An exposed β-strand edge offers backbone hydrogen bonds that a partner can satisfy only by lying in register with it. On the DUF4262 domain-containing protein from Janthinobacterium, such an edge sits beside the start of a helix and among charged loops, so a binder must match backbone geometry, shape and charge together.

The target sequence is: MVRQAGEDASEQKVIDDIATHGWHCVHISGDEEGPGYSFTIGVYHSFGLPDFLIMGLPQATAHQILDVALDAARSGAITDFTCTTDALLKGHPCAFVRVPEAQYRDYVGYARWYYQGNDFTLQQIVWPSRDGHFPWDAEAGEAYVASQPLLGPAPRLA

The starting minibinder, of 85 residues, is: MGEYAEATPRELVKLLEEAVERGDSYEAILLLERVEKILHEAGGNLTEEERALREVKERHFPPSPNAHIIYRNAEEGEISYKKYQ

In silico complex, binder last:
């Protein structure tokens, strides 16, 4: 059962946004311990699709990509998360990493609060470097790799 | 991404407008990383150039109504990430 009421304005906004729009976006600020990141809450509840997470991008861009990912998954333009997709970042195919439940407490505690546990699926959207490399590629630069910690095992791309 | 670490707000306004005009989404991402950092560090005391930068950013990347920000090291009045761990 998902949360029905919040204890403060922030929690109530999450509940209200999901009821109204089907999802809510959380931005986690970056600091010395790691890059900022963004994730959805409510996509799994509202649509039976995975929630999405994206690391290391400006908040406005992260929100746009999450919105496009949801629209693409709902329309059937993205159905196979083992493949790259051109739908999210024009000219730069993105990949997905399934986030294991073991990571949920450390990264998406607010989603755990909403779902009252870990009964949801989560896909990390992985954007490529300017040269088209992913964090698991030997050619990927150190700064790019550091901006995008992978929360799960690198995918075996088709 | 530290590519624009030394760019001034005035330079960033021009660069961001140009990247958006030509549809260079990847360049816009790099610029926005720097823009967001500058605006965050300035807080509520924006210079004239920083206000112009915020205006350009918000015109092309308007705030989203269904989002909020959580801080790892929250200050007074900010939502703390640690509450939900």
């Amino acid at each position: 059962m998902v949360r029905q009421a919040g204890e403060d304005a922030s929690e109530q906004k999450v509940i209200d946004d999901i009821a109204t729009h089907g999802w809510h976006c959380v931005h986690i600020s970056g600091d010395e311990e790691g890059p900022g990141y963004s994730f959805t809450i409510g996509v799994y509840h509202s649509f039976g699709l995975p929630d999405f997470l994206i690391m290391g991008l400006p908040q406005a861009t992260a929100h746009q990509i999450l919105d496009v990912a949801l629209d693409a998954a709902r329309s059937g333009a993205i159905t196979d998360f083992t493949c790259t997709t051109d739908a999210l970042l024009k000219g730069h195919p993105c990949a997905f990493v399934r986030v294991p439940e073991a990571q949920y407490r450390d990264y998406v505690g607010y989603a755990r609060w909403y779902y009252q546990g870990n009964d949801f699926t989560l896909q990390q959207i992985v954007w490529p470097s300017r040269d088209g490399h992913f964090p698991w590629d030997a050619e990927a630069g150190e700064a790019y790799v550091a901006s995008q910690p992978l929360l799960g095992p690198a995918p075996r791309l088709a | 991404m530290g590519e624009y670490a030394e760019a001034t707000p005035r330079e960033l306004v021009k660069l961001l407008e140009e990247a958006v005009e030509r549809g260079d989404s990847y360049e816009a991402i790099l610029l926005l990383e720097r823009v967001e950092k500058i605006l965050h560090e300035a807080g509520g005391n924006l210079t004239e150039e920083e206000r112009a930068l915020r205006e350009v950013k918000e015109r092309h990347f308007p705030p989203s109504p269904n989002a909020h920000i959580i801080y790892r090291n929250a200050e007074e009045g900010e939502i703390s990430y640690k509450k939900y761990q």

The binder's strand pairs with target residues Cys25 to Ser29, while its second helix rests against the target's Pro58 and Arg130. All structures and effects on binding described here come from computational prediction, not laboratory measurement. Each trial mutates the template, meaning the best binder so far.

The first trial makes Tyr26Phe in the second helix, where tyrosine lies against target His92, Ser129 and Arg130 and hydrogen-bonds to the nearby backbone. The variant is predicted to bind no differently from the template and is not kept. Phenylalanine preserves the packing without those bonds, suggesting that the hydroxyl contributes little.

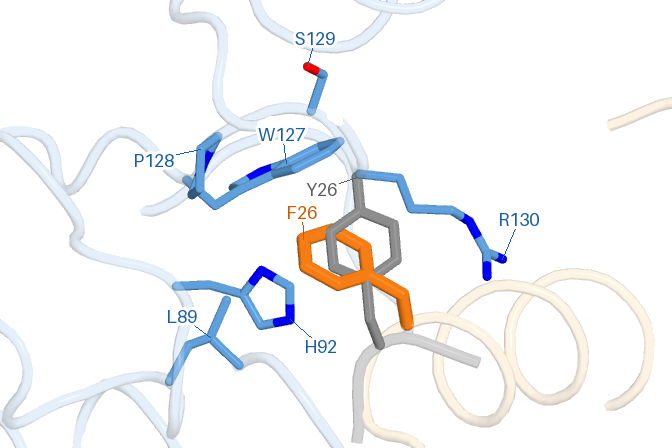
Tyr26Phe, with the old side chain gray, the new one orange, and target residues including His92 and Arg130 blue. In every panel, a dashed line is a polar contact in that particular model; the text follows the consensus of the predictions, so the two can differ.

Glu27Tyr + Glu36Met + Lys83Tyr replaces three charged residues. Glu27 pairs with target Arg130, Glu36 hydrogen-bonds to the target backbone at Gln59 and Ala60, and Lys83 pairs with target Asp8 and Glu11. The computed result is a large loss. No reliable pose emerges, plausibly because several polar anchors disappear together.

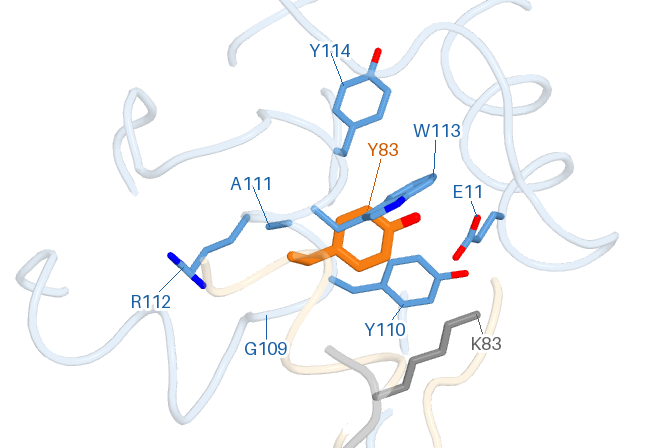
Lys83Tyr, overlaid on the earlier pose, near target Glu11 and Trp113.

Asn66Leu alters the residue just before the strand, whose side chain hydrogen-bonds to the target's His63 and Trp23 backbone. Its modelled influence on binding is neutral, and the template stands. Leucine keeps the main-chain pairing and lies against target Asp17, His21 and Trp23, perhaps trading polar bonds for comparable packing.

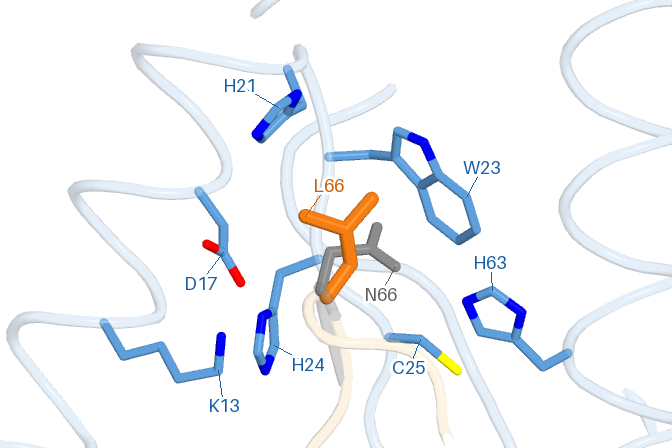
Asn66Leu among target Asp17, His21, Trp23 and His63.

Ala67Val enlarges a strand residue resting on target Cys25. For predicted binding it is strongly beneficial, and the variant becomes the template. Valine only grazes its target neighbors, including Cys25, His27 and His63, so local contacts explain little. Its β-branched side chain may favor the extended conformation needed for pairing. Elsewhere, binder Asp24 replaces Glu3 in a salt bridge to target Arg130.

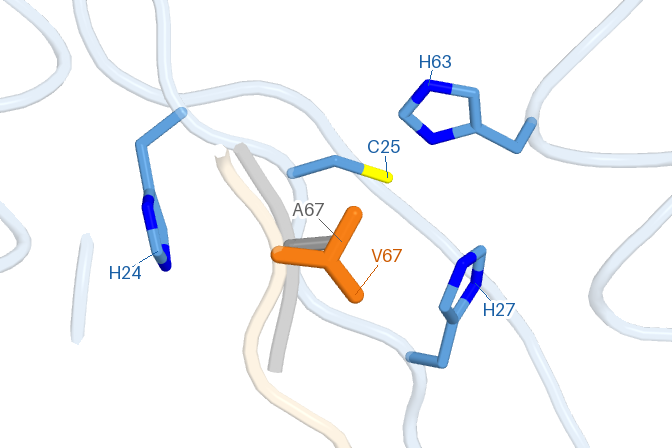
Ala67Val beside target His24, Cys25, His27 and His63.

Glu36Tyr + Tyr71Thr changes the backbone-binding glutamate and a loop residue touching target Ser29. Versus the template, the variant is expected to be much the weaker binder. Tyr36 contacts target Pro58 without the glutamate's hydrogen bonds, and Thr71 scarcely reaches its partner. Glutamate probably caps exposed amides at the start of the target helix, although either mutation could contribute.

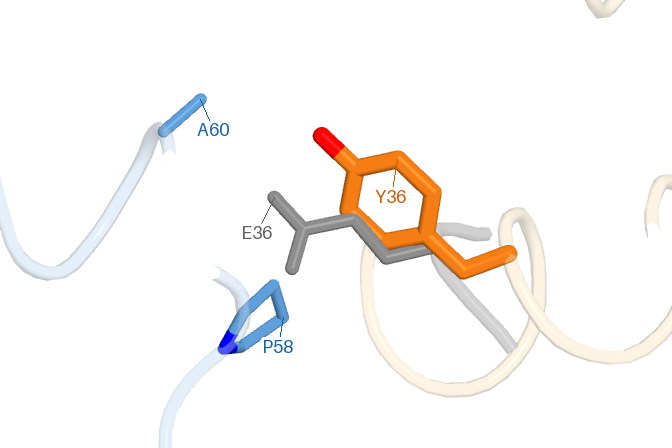
Glu36Tyr near target Pro58 and Ala60, with the old binder overlaid on the new pose.

Val67Pro revisits the strand position that brushes target Cys25 and His27. With proline installed, the binder is predicted to be far inferior. It has no dependable pose, likely because proline lacks an amide hydrogen and distorts the strand.

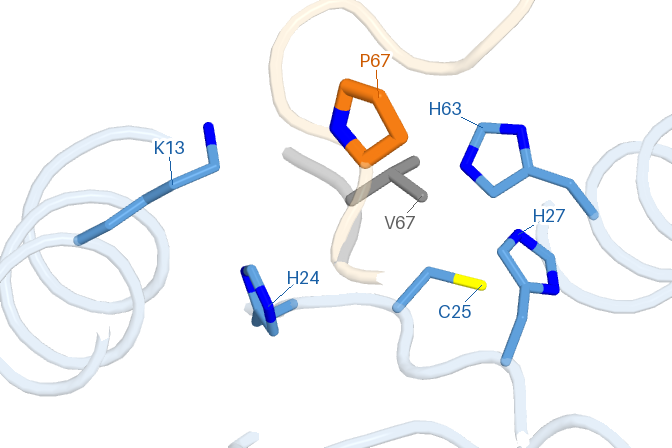
Val67Pro beside target Cys25, His27 and His63.

His68Tyr + Tyr84Pro replaces a strand histidine bonded to target Ser10 and His24, and a tail tyrosine contacting target Glu11, Tyr110 and Trp113. The variant is modelled as a much weaker binder. Tyr68 keeps the strand pairing but loses the bond to target His24, while Pro84 makes no lasting contact. Bulk at 68 or a constrained tail could be responsible.

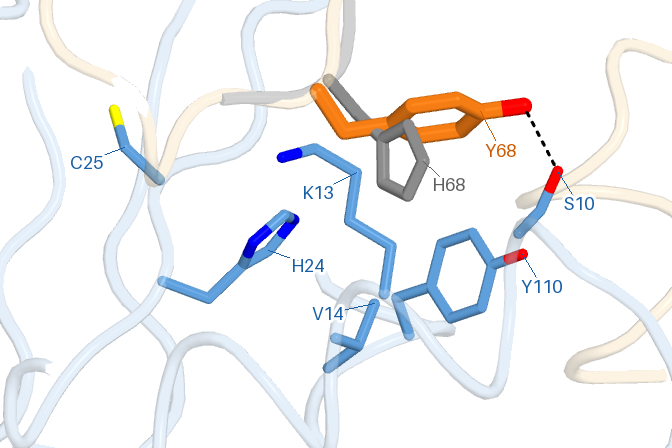
His68Tyr among target Ser10, His24 and Tyr110.

Tyr26Phe + Ala28Ile alters the ring lying against target His92, Trp127 and Arg130, together with a helix residue lacking steady target contact. The prediction is a gain, and both mutations enter the template. Phe26 keeps most of the packing and Ile28 stays off the interface, so contacts do not explain the result. Since Tyr26Phe alone is neutral on the starting design, Ile28 may help by supporting the binder's fold.

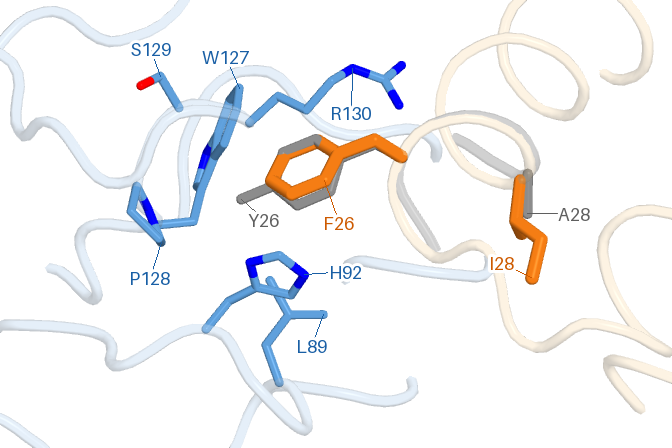
Tyr26Phe + Ala28Ile, with target His92, Trp127 and Arg130.

Pro65Asp + Ile69Ala + Arg72Glu spans the strand and its flanks. Pro65 bonds through its backbone to target Lys13, Ile69 touches target His27 and Gln59, and Arg72 forms a salt bridge with target Asp31. The set has a neutral computed effect and is not retained. Ala69 loses packing and Glu72 faces a like charge, but new contacts from binder Asn66 and Val67 may compensate.

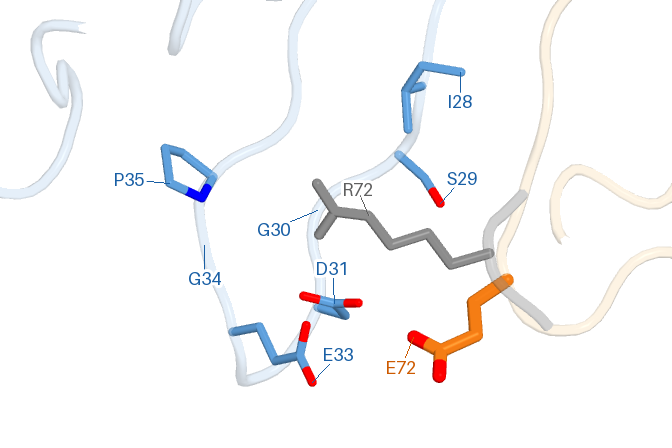
Arg72Glu near target Ile28, Ser29 and Asp31.

Ser25Asn + Glu36Asp + Arg72Ser changes a helix serine skimming target Leu89, the capping glutamate and the same arginine. The combination is predicted to be highly detrimental. Asn25 gains packing, Ser72 loses the salt bridge, and Asp36 no longer bonds to the target backbone. Because the preceding trial tolerates losing Arg72, the shorter reach of aspartate is the likelier cause.

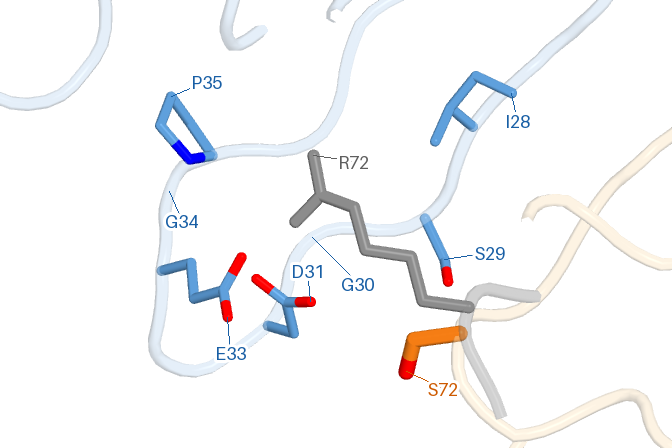
Arg72Ser beside target Ser29, Asp31 and Pro35.

Glu36Lys reverses the charge facing the target backbone at Gln59 and Ala60. Against the template, this variant is computed to bind far more weakly. No trustworthy pose remains, consistent with a helix amino terminus that welcomes a carboxylate and disfavors a cation.

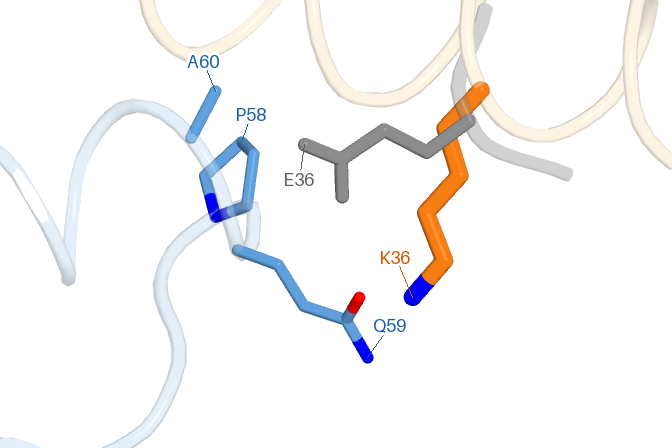
Glu36Lys at target Pro58, Gln59 and Ala60.

Lys57Tyr + Ser64Ala + His68Thr replaces a third-helix lysine grazing target Ala60, a loop serine against target His63, and the histidine bonded to target His24. With these installed, the binder is predicted to be superior and becomes the template. Tyr57 settles against target Ala60, Ala64 preserves the serine's contact, and Thr68 keeps the hydrogen bond. Added packing and another β-branched strand residue may both help, but neither is isolated here.

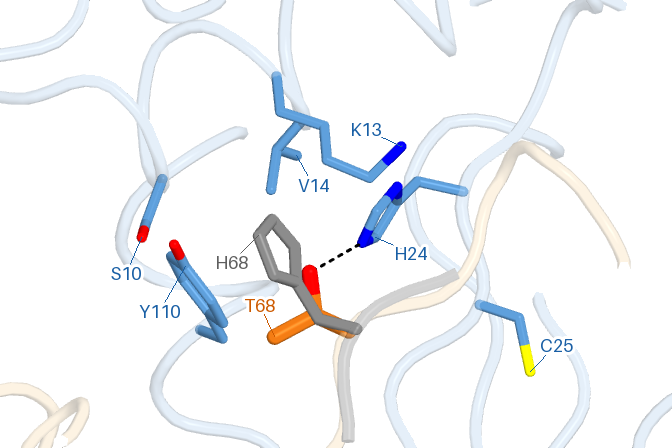
His68Thr near target Ser10, His24 and Cys25.

Tyr57Asp exchanges the ring on target Ala60 for a short carboxylate. The variant is a weaker binder in the prediction. Asp57 makes no persistent contact, and binder Glu36 loses its bond to the target's Ala60 backbone, suggesting that tyrosine both packs and supports the cap.

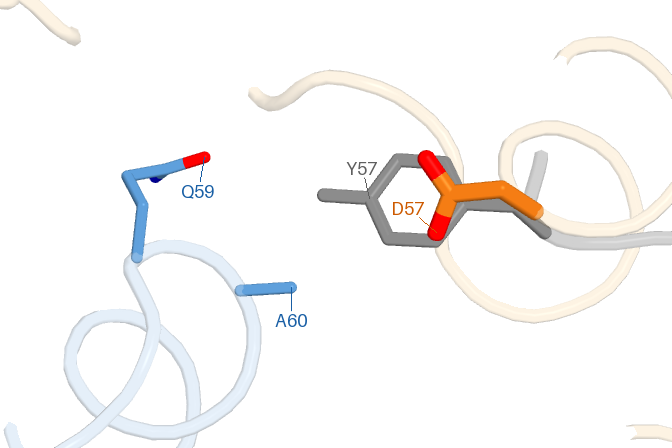
Tyr57Asp with target Gln59 and Ala60.

Tyr57His + Asn66Ile + Tyr81Lys alters that same ring, the asparagine bonded to target His63, and a tail tyrosine bonded to target Tyr37. The modelled outcome is a loss. His57 hardly meets target Ala60, and both of those hydrogen bonds vanish. Reduced packing at 57 would agree with the preceding trial, though the other mutations may share responsibility.

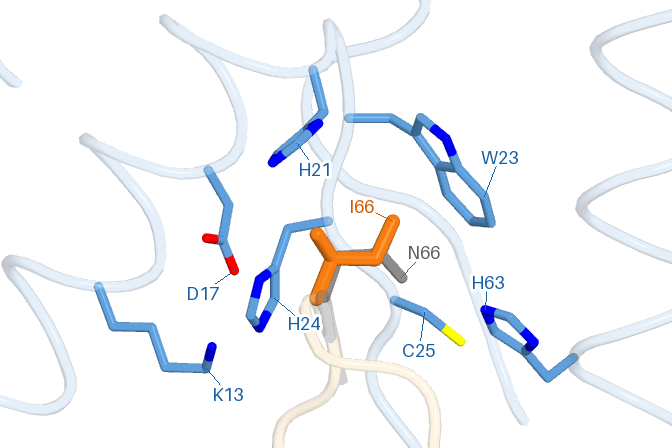
Asn66Ile among target Asp17, His21, Trp23 and His63.

Tyr84Leu removes the tail ring that hydrogen-bonds to target Glu11 and lies against target Tyr110 and Trp113. Its predicted influence is neutral, and the template is unchanged. Leucine holds no steady contact, which implies that the tyrosine's interactions add little, perhaps because the tail is mobile.

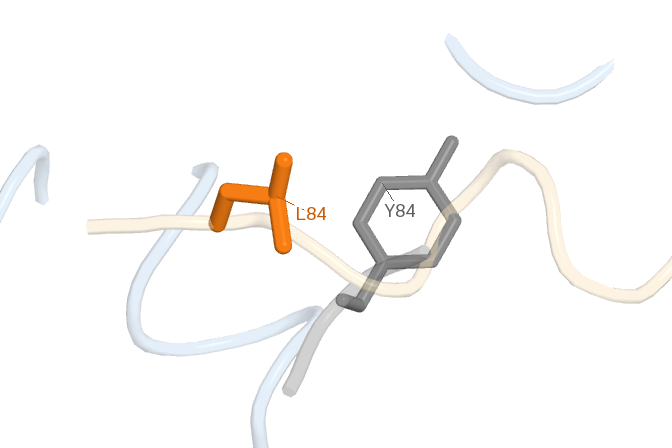
Tyr84Leu, with the old binder overlaid on the new pose and no target residue near enough to draw.

Leu32Phe enlarges a second-helix residue resting on target Pro58. For computed binding, it is severely detrimental. Phenylalanine still touches that proline, so the contacts offer no clear explanation; the rigid ring may fit poorly where leucine sits comfortably.

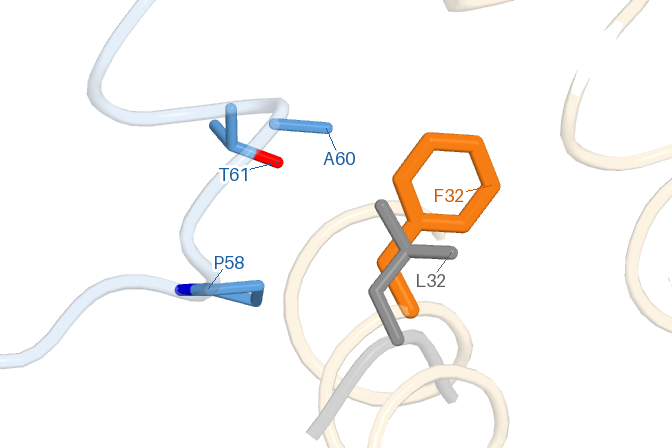
Leu32Phe beside target Pro58, Ala60 and Thr61.

Tyr81Ile changes the tail residue that touches target Ile28 and hydrogen-bonds to the target's Tyr37 and Asp106 backbone. The variant is expected to bind about as well as the template and is not adopted. Isoleucine retains only the packing, suggesting that those bonds are dispensable.

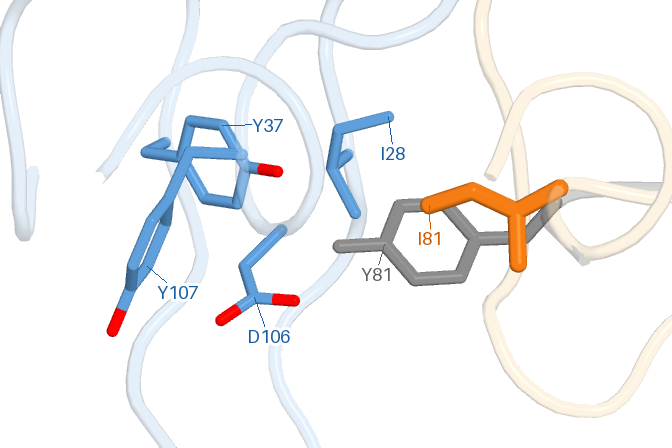
Tyr81Ile among target Ile28, Tyr37, Asp106 and Tyr107.

The best design carries Tyr26Phe + Ala28Ile + Lys57Tyr + Ser64Ala + Ala67Val + His68Thr and is predicted to bind far better than the starting design, with a confidently modelled interface.

Its sequence is: MGEYAEATPRELVKLLEEAVERGDSFEIILLLERVEKILHEAGGNLTEEERALREVYERHFPPAPNVTIIYRNAEEGEISYKKYQ

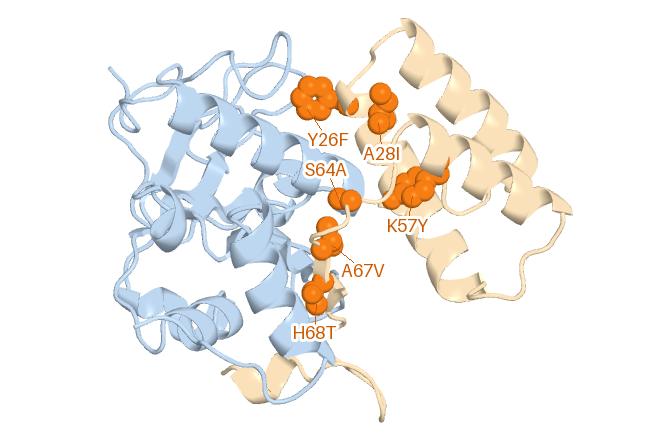
The final complex, with the target pale blue, the binder pale orange, and side chains that differ from the start as orange spheres.

For this target, the predictions favor a regular binder strand paired along target Cys25 to Ser29, with valine at binder position 67 and, less certainly, threonine at 68. They also favor glutamate at 36, which has the charge and reach to cap the target helix at Gln59 and Ala60, accompanied by leucine at 32 and tyrosine at 57. An aromatic ring at 26 covers the target loop around Arg130, and phenylalanine there is favored together with isoleucine at 28. Binder positions 66, 72, 81 and 84 appear more tolerant than their many contacts suggest. The changes to avoid are proline at 67, phenylalanine at 32, aspartate at 57 and replacement of Glu36, since every variant tried without that glutamate is predicted to bind far more weakly.